Binder mutations against a PemK/MazF family toxin

The target is a type II toxin-antitoxin system PemK/MazF family toxin from Thomasclavelia ramosa.

Target sequence: MNIKRGEVYYINIENKTNHIQNGHRPYLIVSNNKCNEYSPTLLAVALTTKLKRLEMPTHVEINDLKVKSMALCEQIFTVSRDDICDENYMGTISNKTLHKINIALIESLGIID

Starting nanobody, numbered sequentially along the chain: QVQLQESGGGLVQPGGSLRLSCAASGRTAGRYYVSWFRQAPGKEREFVAVASSSFRSAFYADSVQGRFTVSRDDAKNTVYLQMNSLKPEDTAVYYCAIIDLPPGKPPQEYWGQGTQVTVSS

Here is the predicted structure of the unmutated complex.
Amino acid sequence: MNIKRGEVYYINIENKTNHIQNGHRPYLIVSNNKCNEYSPTLLAVALTTKLKRLEMPTHVEINDLKVKSMALCEQIFTVSRDDICDENYMGTISNKTLHKINIALIESLGIID
Amino acid sequence: QVQLQESGGGLVQPGGSLRLSCAASGRTAGRYYVSWFRQAPGKEREFVAVASSSFRSAFYADSVQGRFTVSRDDAKNTVYLQMNSLKPEDTAVYYCAIIDLPPGKPPQEYWGQGTQVTVSS
């Protein structure tokens, strides 16, 4: 299975807190492609169809999928490769959208400034 | 509304230098990110560099690290890409992009139309 940065999959991630996205939902792969090729664990951000708080610089509207979505780039998860299957593939975002995701990740992680 | 126009492209010999300009018309919100991308014929658009509006730090693609520098002229509302030690593989259309971060409003994305850079003997 060849998982690439910018691909979106339905993944079940269980979490015991109310403040973090939980359950069976779409996730956008954001780990680099060397990690995606070789690592048993990948990094992903949660997607939601609830387009709230779009003024937050860590929220990115995604129009490249069948359903209008928003990426929550402050919610970064480690996911197991074993939890990702081809049957749950939902699409790949455009490079233009991925650029917005990259800026939102920079904001979320405080890498610049 | 912000409109971006790249300029400064052209034909240059290997080892030469060019400085690309990205002129912004209109007003940014004070905080923004500026990025440079490039696209060679038959290839996907690839990342070149990114800096915040402070320009205190920037990230570069591995292929251009140490040769390219992003900068800004505050007086002219213009962002630059200084390209040194140019190689034939740097041949591409170069695009600037701004993601503007207005307080209390969604981020706004703007792109230029591109400027051609050709590195050839």

All structures described here, and every gain, loss or neutral effect, were computed rather than measured.

Step 1. Lysine in place of Arg56, in the binder's CDR2, was computed to be neutral. Both side chains only grazed the target's Asp113. The exchange preserved a positive charge and disturbed no close contact, which probably explains the indifference. The starting design remained the current lead.

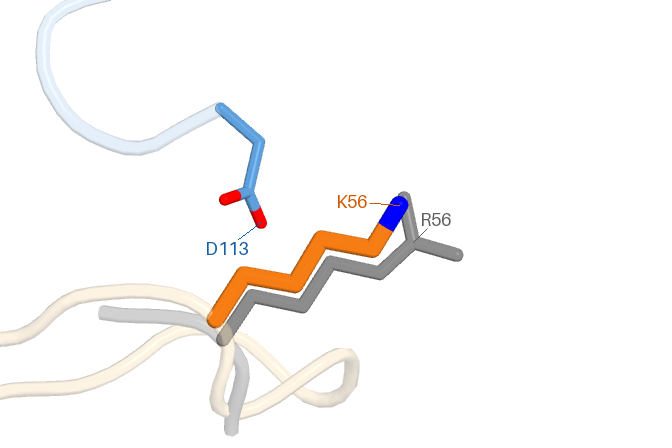
Lysine in place of Arg56 near the target's Asp113, with the old side chain gray, the new one orange and target residues blue, as in all close-ups. In every panel, a dashed line is a polar contact in that particular model; some don't hold up in repeat predictions, and the text doesn't count them.

Step 2. With glutamine in place of Ser54 in CDR2, the modelled interface was about as good as before. Serine had hydrogen-bonded to the target's Asp113, whereas the longer glutamine merely brushed it. That bond seemed dispensable, perhaps because the binder's Ser52 also bonded to Asp113 in the current lead. The mutation was not kept.

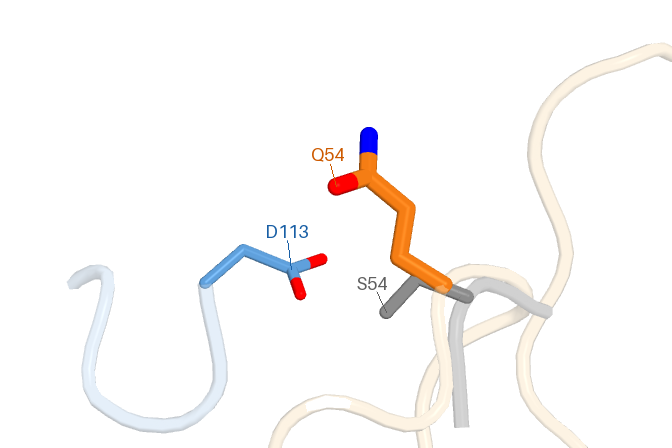
Glutamine in place of Ser54, with the target's Asp113.

Step 3. Tryptophan in place of both Tyr33 in CDR1 and Glu109 in CDR3 was expected to hurt badly. Tyr33 had lain against the target's Ile103, Ile106 and Ile112 and hydrogen-bonded to its Glu107, while Glu109 had formed a salt bridge with the target's Lys100. The variant could not be placed reliably on the target, so its contacts were unknown. Tryptophan is bulkier than either residue and offers neither a hydroxyl nor a negative charge, so either mutation could have been responsible. Both were dropped.

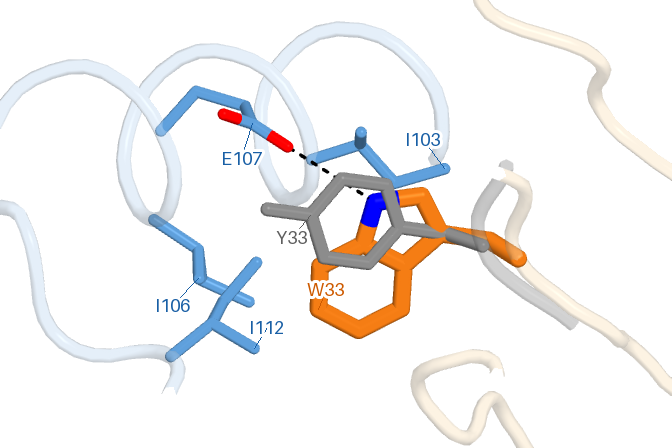
Tryptophan in place of Tyr33, with the target's Ile103, Ile106, Glu107 and Ile112.

Step 4. Phenylalanine in place of Tyr33, on its own, was computed to be strongly unfavorable. Again no trustworthy binding arrangement emerged. Phenylalanine retains the ring that had rested on the target's isoleucines and lacks only the hydroxyl. This suggested that the hydrogen bond to the target's Glu107 was important in anchoring the binder, and tyrosine stayed.

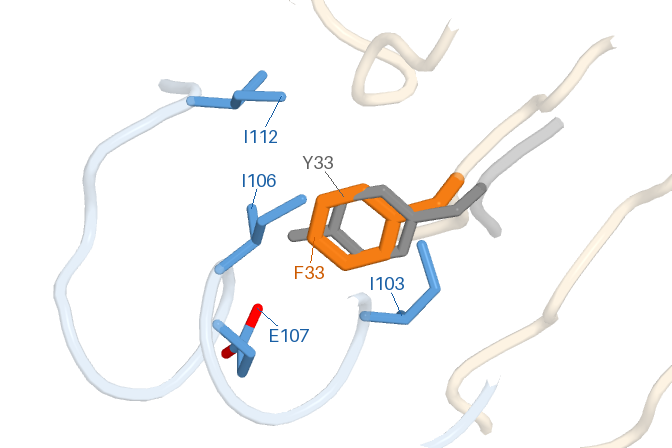
Phenylalanine in place of Tyr33, with the target's Ile103, Ile106, Glu107 and Ile112.

Step 5. Aspartate in place of Glu109 in CDR3 improved the modelled interface. Like glutamate, it lay against the target's Lys100 and formed a salt bridge with it. The binder's nearby framework residue Trp111 also gained contact with the target's His99. Aspartate is shorter by one methylene group, and may have held the same charge pair while letting this end of the loop settle closer. This variant became the current lead.

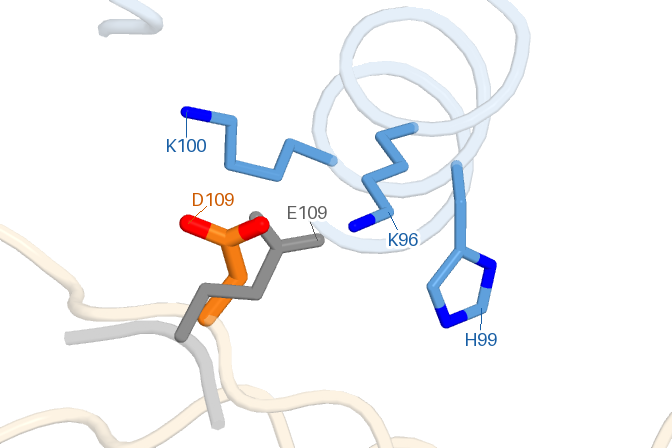
Aspartate in place of Glu109, with the target's Lys96, His99 and Lys100.

Step 6. Serine in place of Gly30 in CDR1, together with glutamate in place of Asp109, was expected to hurt. Neither residue at position 30 touched the target consistently, and glutamate kept the salt bridge to the target's Lys100. Elsewhere, the binder's Tyr33 lost its packing against the target's Glu107 and Ile112. The result agreed with the preference for aspartate in step 5, although Ser30 may have contributed. Neither mutation was retained.

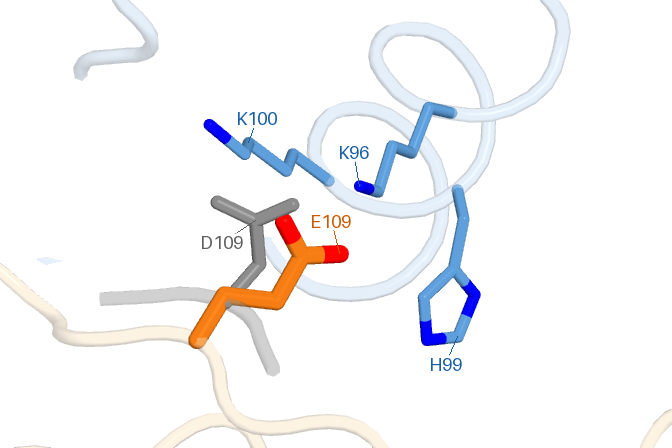
Glutamate in place of Asp109, with the target's Lys96, His99 and Lys100.

Step 7. With leucine in place of Val34 in CDR1 and glycine in place of Phe55 in CDR2, the modelled interface deteriorated sharply. Neither position made persistent contact with the target, before or after. New contacts even appeared, including the binder's Ser35 against the target's His99 and its Ser57 against the target's Ile112, so the contacts did not explain the decline. A change in the binder's internal packing or loop shape was one possibility. The pair was discarded.

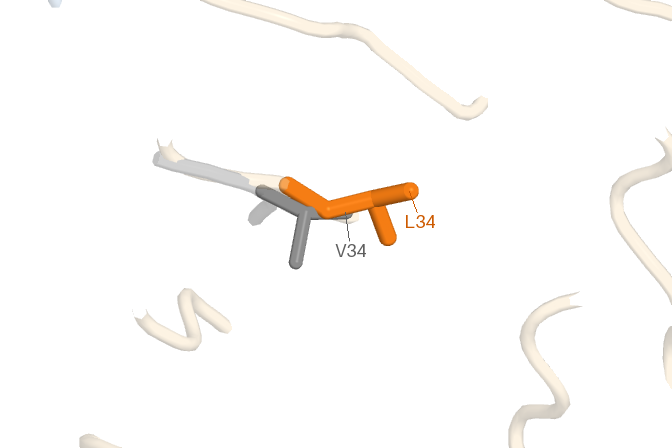
Leucine in place of Val34, with no target residue close enough to be drawn.

Step 8. Glycine in place of Pro106 in CDR3 was computed to be unfavorable. Proline had rested on the target's Leu54, whereas glycine only skimmed its Glu55, Met56 and His59. The binder's Pro107 gained contact with the target's Pro57, but its Ile99 lost contact with the target's Lys100. Removing the proline ring takes away nonpolar surface and frees the backbone, which may have shifted the loop at a net cost. The current lead was unchanged.

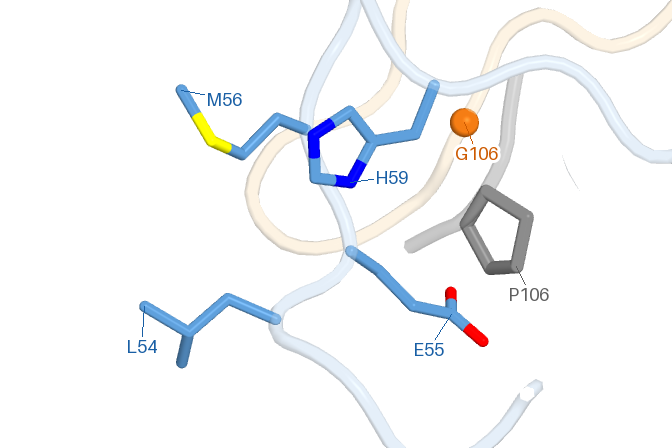
Glycine in place of Pro106, with the target's Leu54, Glu55, Met56 and His59.

Step 9. Phenylalanine in place of Tyr33, combined with tyrosine in place of Pro107 in CDR3, was expected to hurt severely. Tyr33 had been bonded to the target's Glu107, while the binder's Pro107 had lightly touched the target's loop from Leu54 to Pro57. The variant had no dependable placement. Since Phe33 alone had done the same in step 4, little could be learned about Tyr107. Both mutations were set aside.

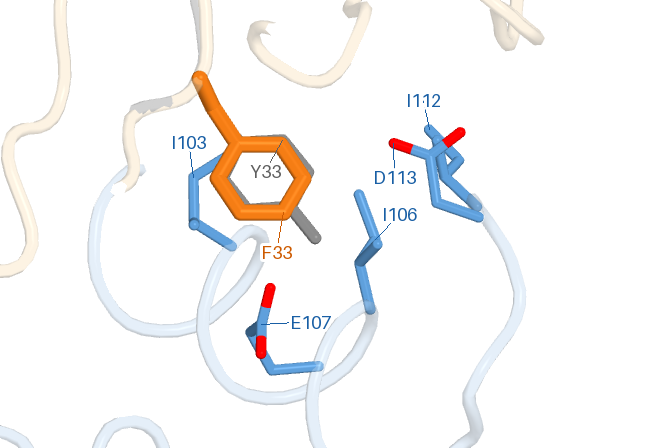
Phenylalanine in place of Tyr33, with the target's Ile103, Ile106, Glu107, Ile112 and Asp113.

Step 10. Valine in place of Ile99 and glycine in place of Pro106, both in CDR3, were together computed to be favorable. Isoleucine had touched the target's His99, Lys100 and Ile103, and the smaller valine kept only Ile103. Gly106 again gave up the packing on the target's Leu54, and the binder's Tyr33 lost its packing against the target's Glu107. However, the binder's Pro107 now rested on the target's Val60 as well as Pro57.

Because Gly106 alone had been unfavorable in the same lead, valine made the difference in this setting, perhaps by giving the more flexible loop room to reseat. Valine was never tested alone. The double mutant became the current lead.

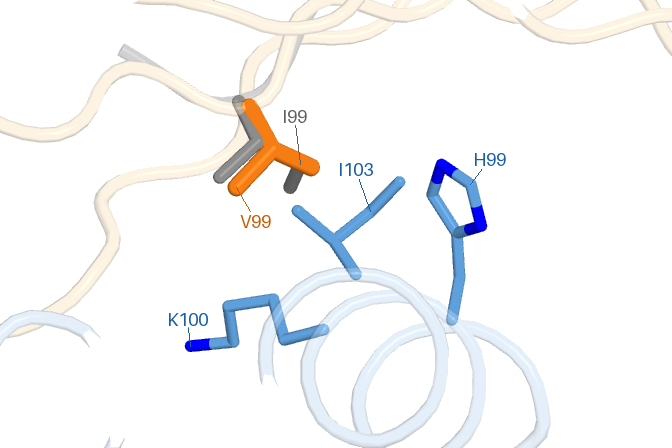
Valine in place of Ile99, with the target's His99, Lys100 and Ile103.

Step 11. The modelled interface deteriorated greatly with serine in place of Val50 in CDR2. Valine had been in light contact with the target's Ile103 and Ile112, and serine reached only Ile103. The binder's Leu101 also lost the target's Pro57, and its Arg45 came close to the target's Lys96, a like charge. A small polar group probably suited this nonpolar patch poorly and let the binder shift. Valine was retained.

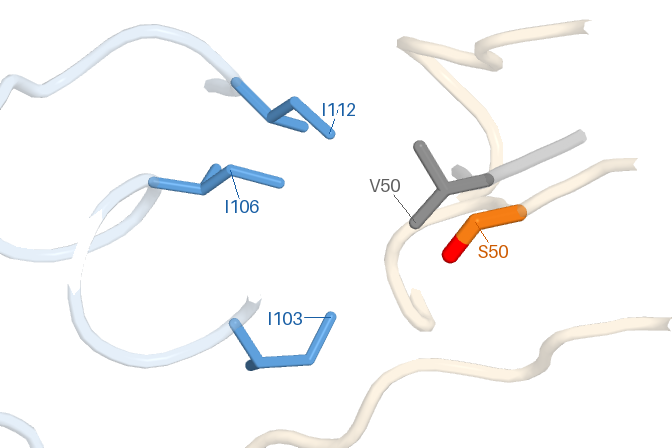
Serine in place of Val50, with the target's Ile103, Ile106 and Ile112.

Step 12. Arginine in place of Ser57 in CDR2 made no appreciable difference to the prediction. Serine's hydrogen bond to the target's Asp113 gave way to packing against its Ile112, which arginine's long aliphatic stem can provide. The gain and loss may have cancelled, and the mutation was not carried forward.

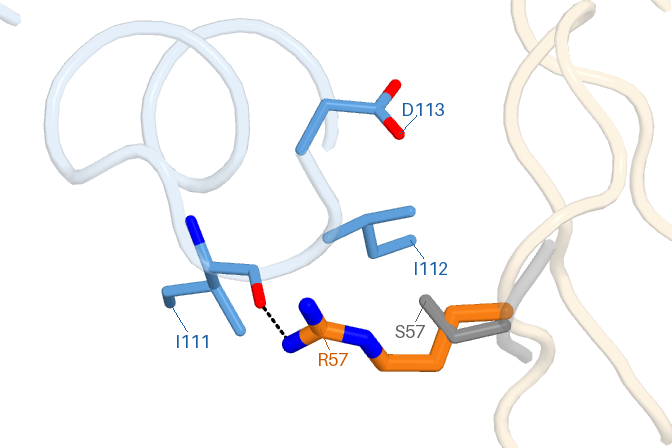
Arginine in place of Ser57, with the target's Ile111, Ile112 and Asp113.

Step 13. Aspartate in place of Tyr33, with isoleucine in place of Pro107, was computed to be highly unfavorable. The model could not settle on a credible complex. Aspartate removed the ring that had covered the target's isoleucines and would put a negative charge near its Glu107. Isoleucine replaced a proline that had rested on the target's Pro57 and Val60. Earlier steps made position 33 the likelier cause, but the effects were not separated, and neither mutation was kept.

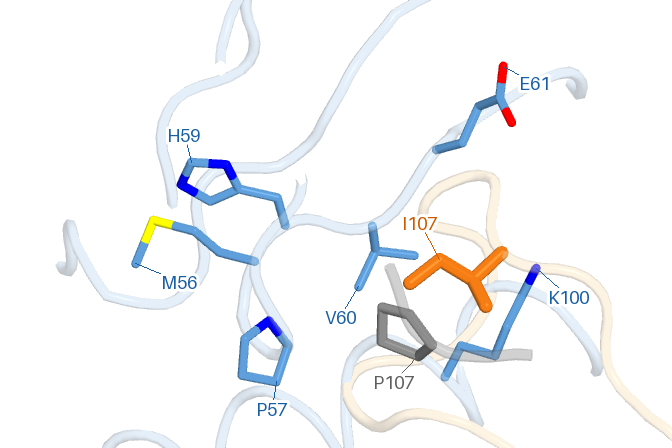
Isoleucine in place of Pro107, with the variant laid onto the earlier design's pose, beside the target's Met56, Pro57, His59, Val60, Glu61 and Lys100.

Step 14. Threonine in place of both Ser54 in CDR2 and Val99 in CDR3 was expected to hurt substantially. Thr54 preserved the hydrogen bond to the target's Asp113. Thr99 still touched the target's Ile103 and added a hydrogen bond to its His99, but the binder's Asp109 lost the salt bridge to the target's Lys100. The new bond may have been a poor trade for that charge pair, though neither threonine could be blamed individually. The current lead stood.

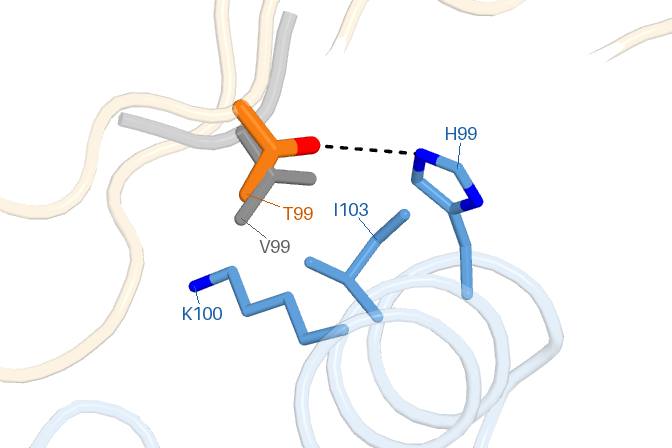
Threonine in place of Val99, with the target's His99, Lys100 and Ile103.

Step 15. With tyrosine in place of Arg56 in CDR2, the modelled interface deteriorated. Both residues made only glancing contact with the target's Asp113, and the binder's Arg31 actually gained a salt bridge to it, so the contacts gave no clear reason. Since lysine had been tolerated, a positive charge near this acidic residue may have been useful. Arginine stayed.

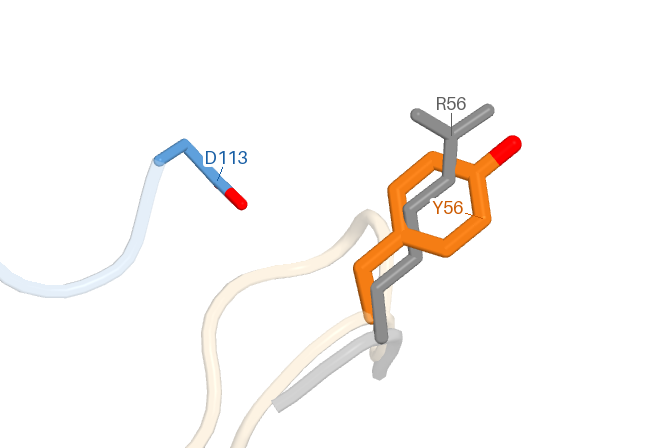
Tyrosine in place of Arg56, with the target's Asp113.

Step 16. Threonine in place of Asp109 in CDR3 was computed to be very unfavorable. It still lay against the target's Lys100 but, being uncharged, could not form the salt bridge. The binder's Leu101 and Pro107 also lost contact with the target's Glu107 and Val60, respectively, while its Val50 gained the target's Ile106. The charge pair thus appeared to help hold CDR3 in position, and aspartate was retained.

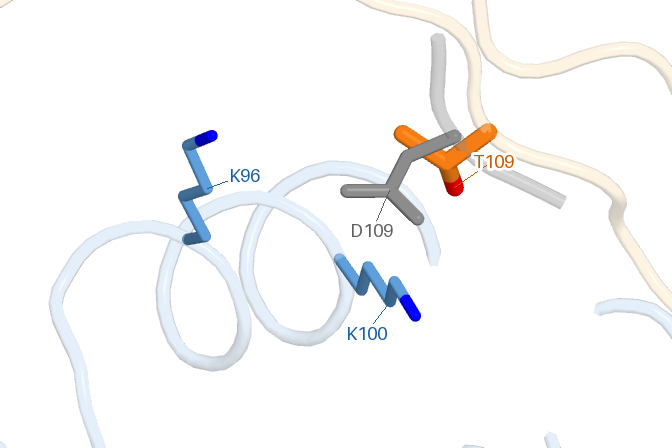
Threonine in place of Asp109, with the target's Lys96 and Lys100.

Step 17. Serine in place of Pro102 in CDR3 was expected to help. Neither residue made lasting contact with the target, so any benefit was presumably indirect. Serine allows backbone angles that proline forbids and may have eased the loop's fit. This variant became the current lead.

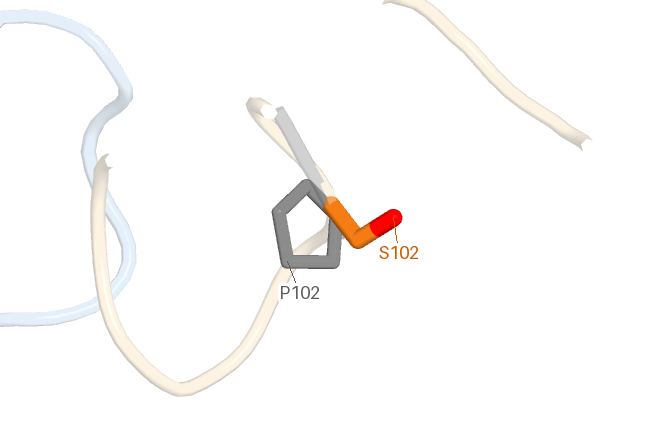
Serine in place of Pro102, with no target residue close enough to be drawn.

The best design overall was that of step 17, carrying Val99, Ser102, Gly106 and Asp109, all in CDR3. It was computed to be far more favorable than the start, and its interface was predicted with confidence. In that model, the binder's Gly106 formed a backbone-to-backbone hydrogen bond with the target's Leu54, and its Trp111 lay against the target's Lys96 and His99.

Final sequence: QVQLQESGGGLVQPGGSLRLSCAASGRTAGRYYVSWFRQAPGKEREFVAVASSSFRSAFYADSVQGRFTVSRDDAKNTVYLQMNSLKPEDTAVYYCAIVDLSPGKGPQDYWGQGTQVTVSS

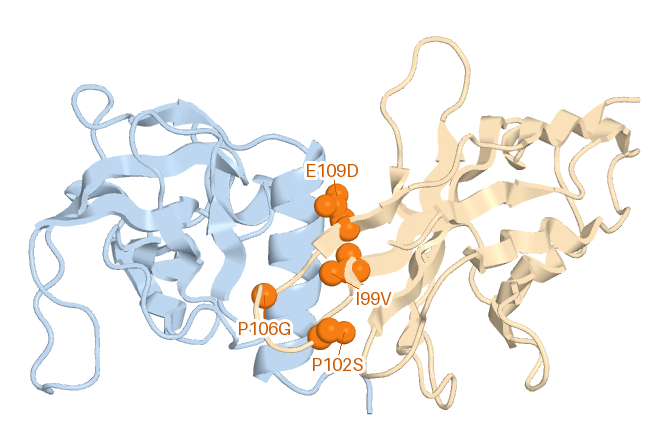
The whole final complex, with the target pale blue, the binder pale orange and the side chains that differ from the start as orange spheres.

For this target, the predictions favored a binder that covered the helical face from Lys96 to Glu107 and the adjoining Ile111 and Ile112, with matching polar groups alongside. The clearest preferences were tyrosine at binder position 33, with its ring on the isoleucines and its hydroxyl on the target's Glu107, and an acid at 109, preferably aspartate, facing the target's Lys100. Nonpolar Val50 suited the isoleucine patch. Val99 with Gly106, followed by Ser102, gave the preferred CDR3, with the binder's Leu101 and Pro107 against the target's Pro57.

In the final model, the binder's Arg31 also paired with the target's Glu107 and Asp113, its Ser35 and Phe37 met the target's His99, and its Phe59 covered the target's Ile111 and Ile112, though none of these was varied. Near the target's Asp113, binder positions 54 and 57 each tolerated a substitution, while 56 did better with a basic residue than with tyrosine.

The predictions argued against replacing Tyr33, removing the charge at 109, putting serine at 50 or introducing Gly106 alone. They also disfavored Leu34 with Gly55, and Thr54 with Thr99, even though both pairs brought new contacts.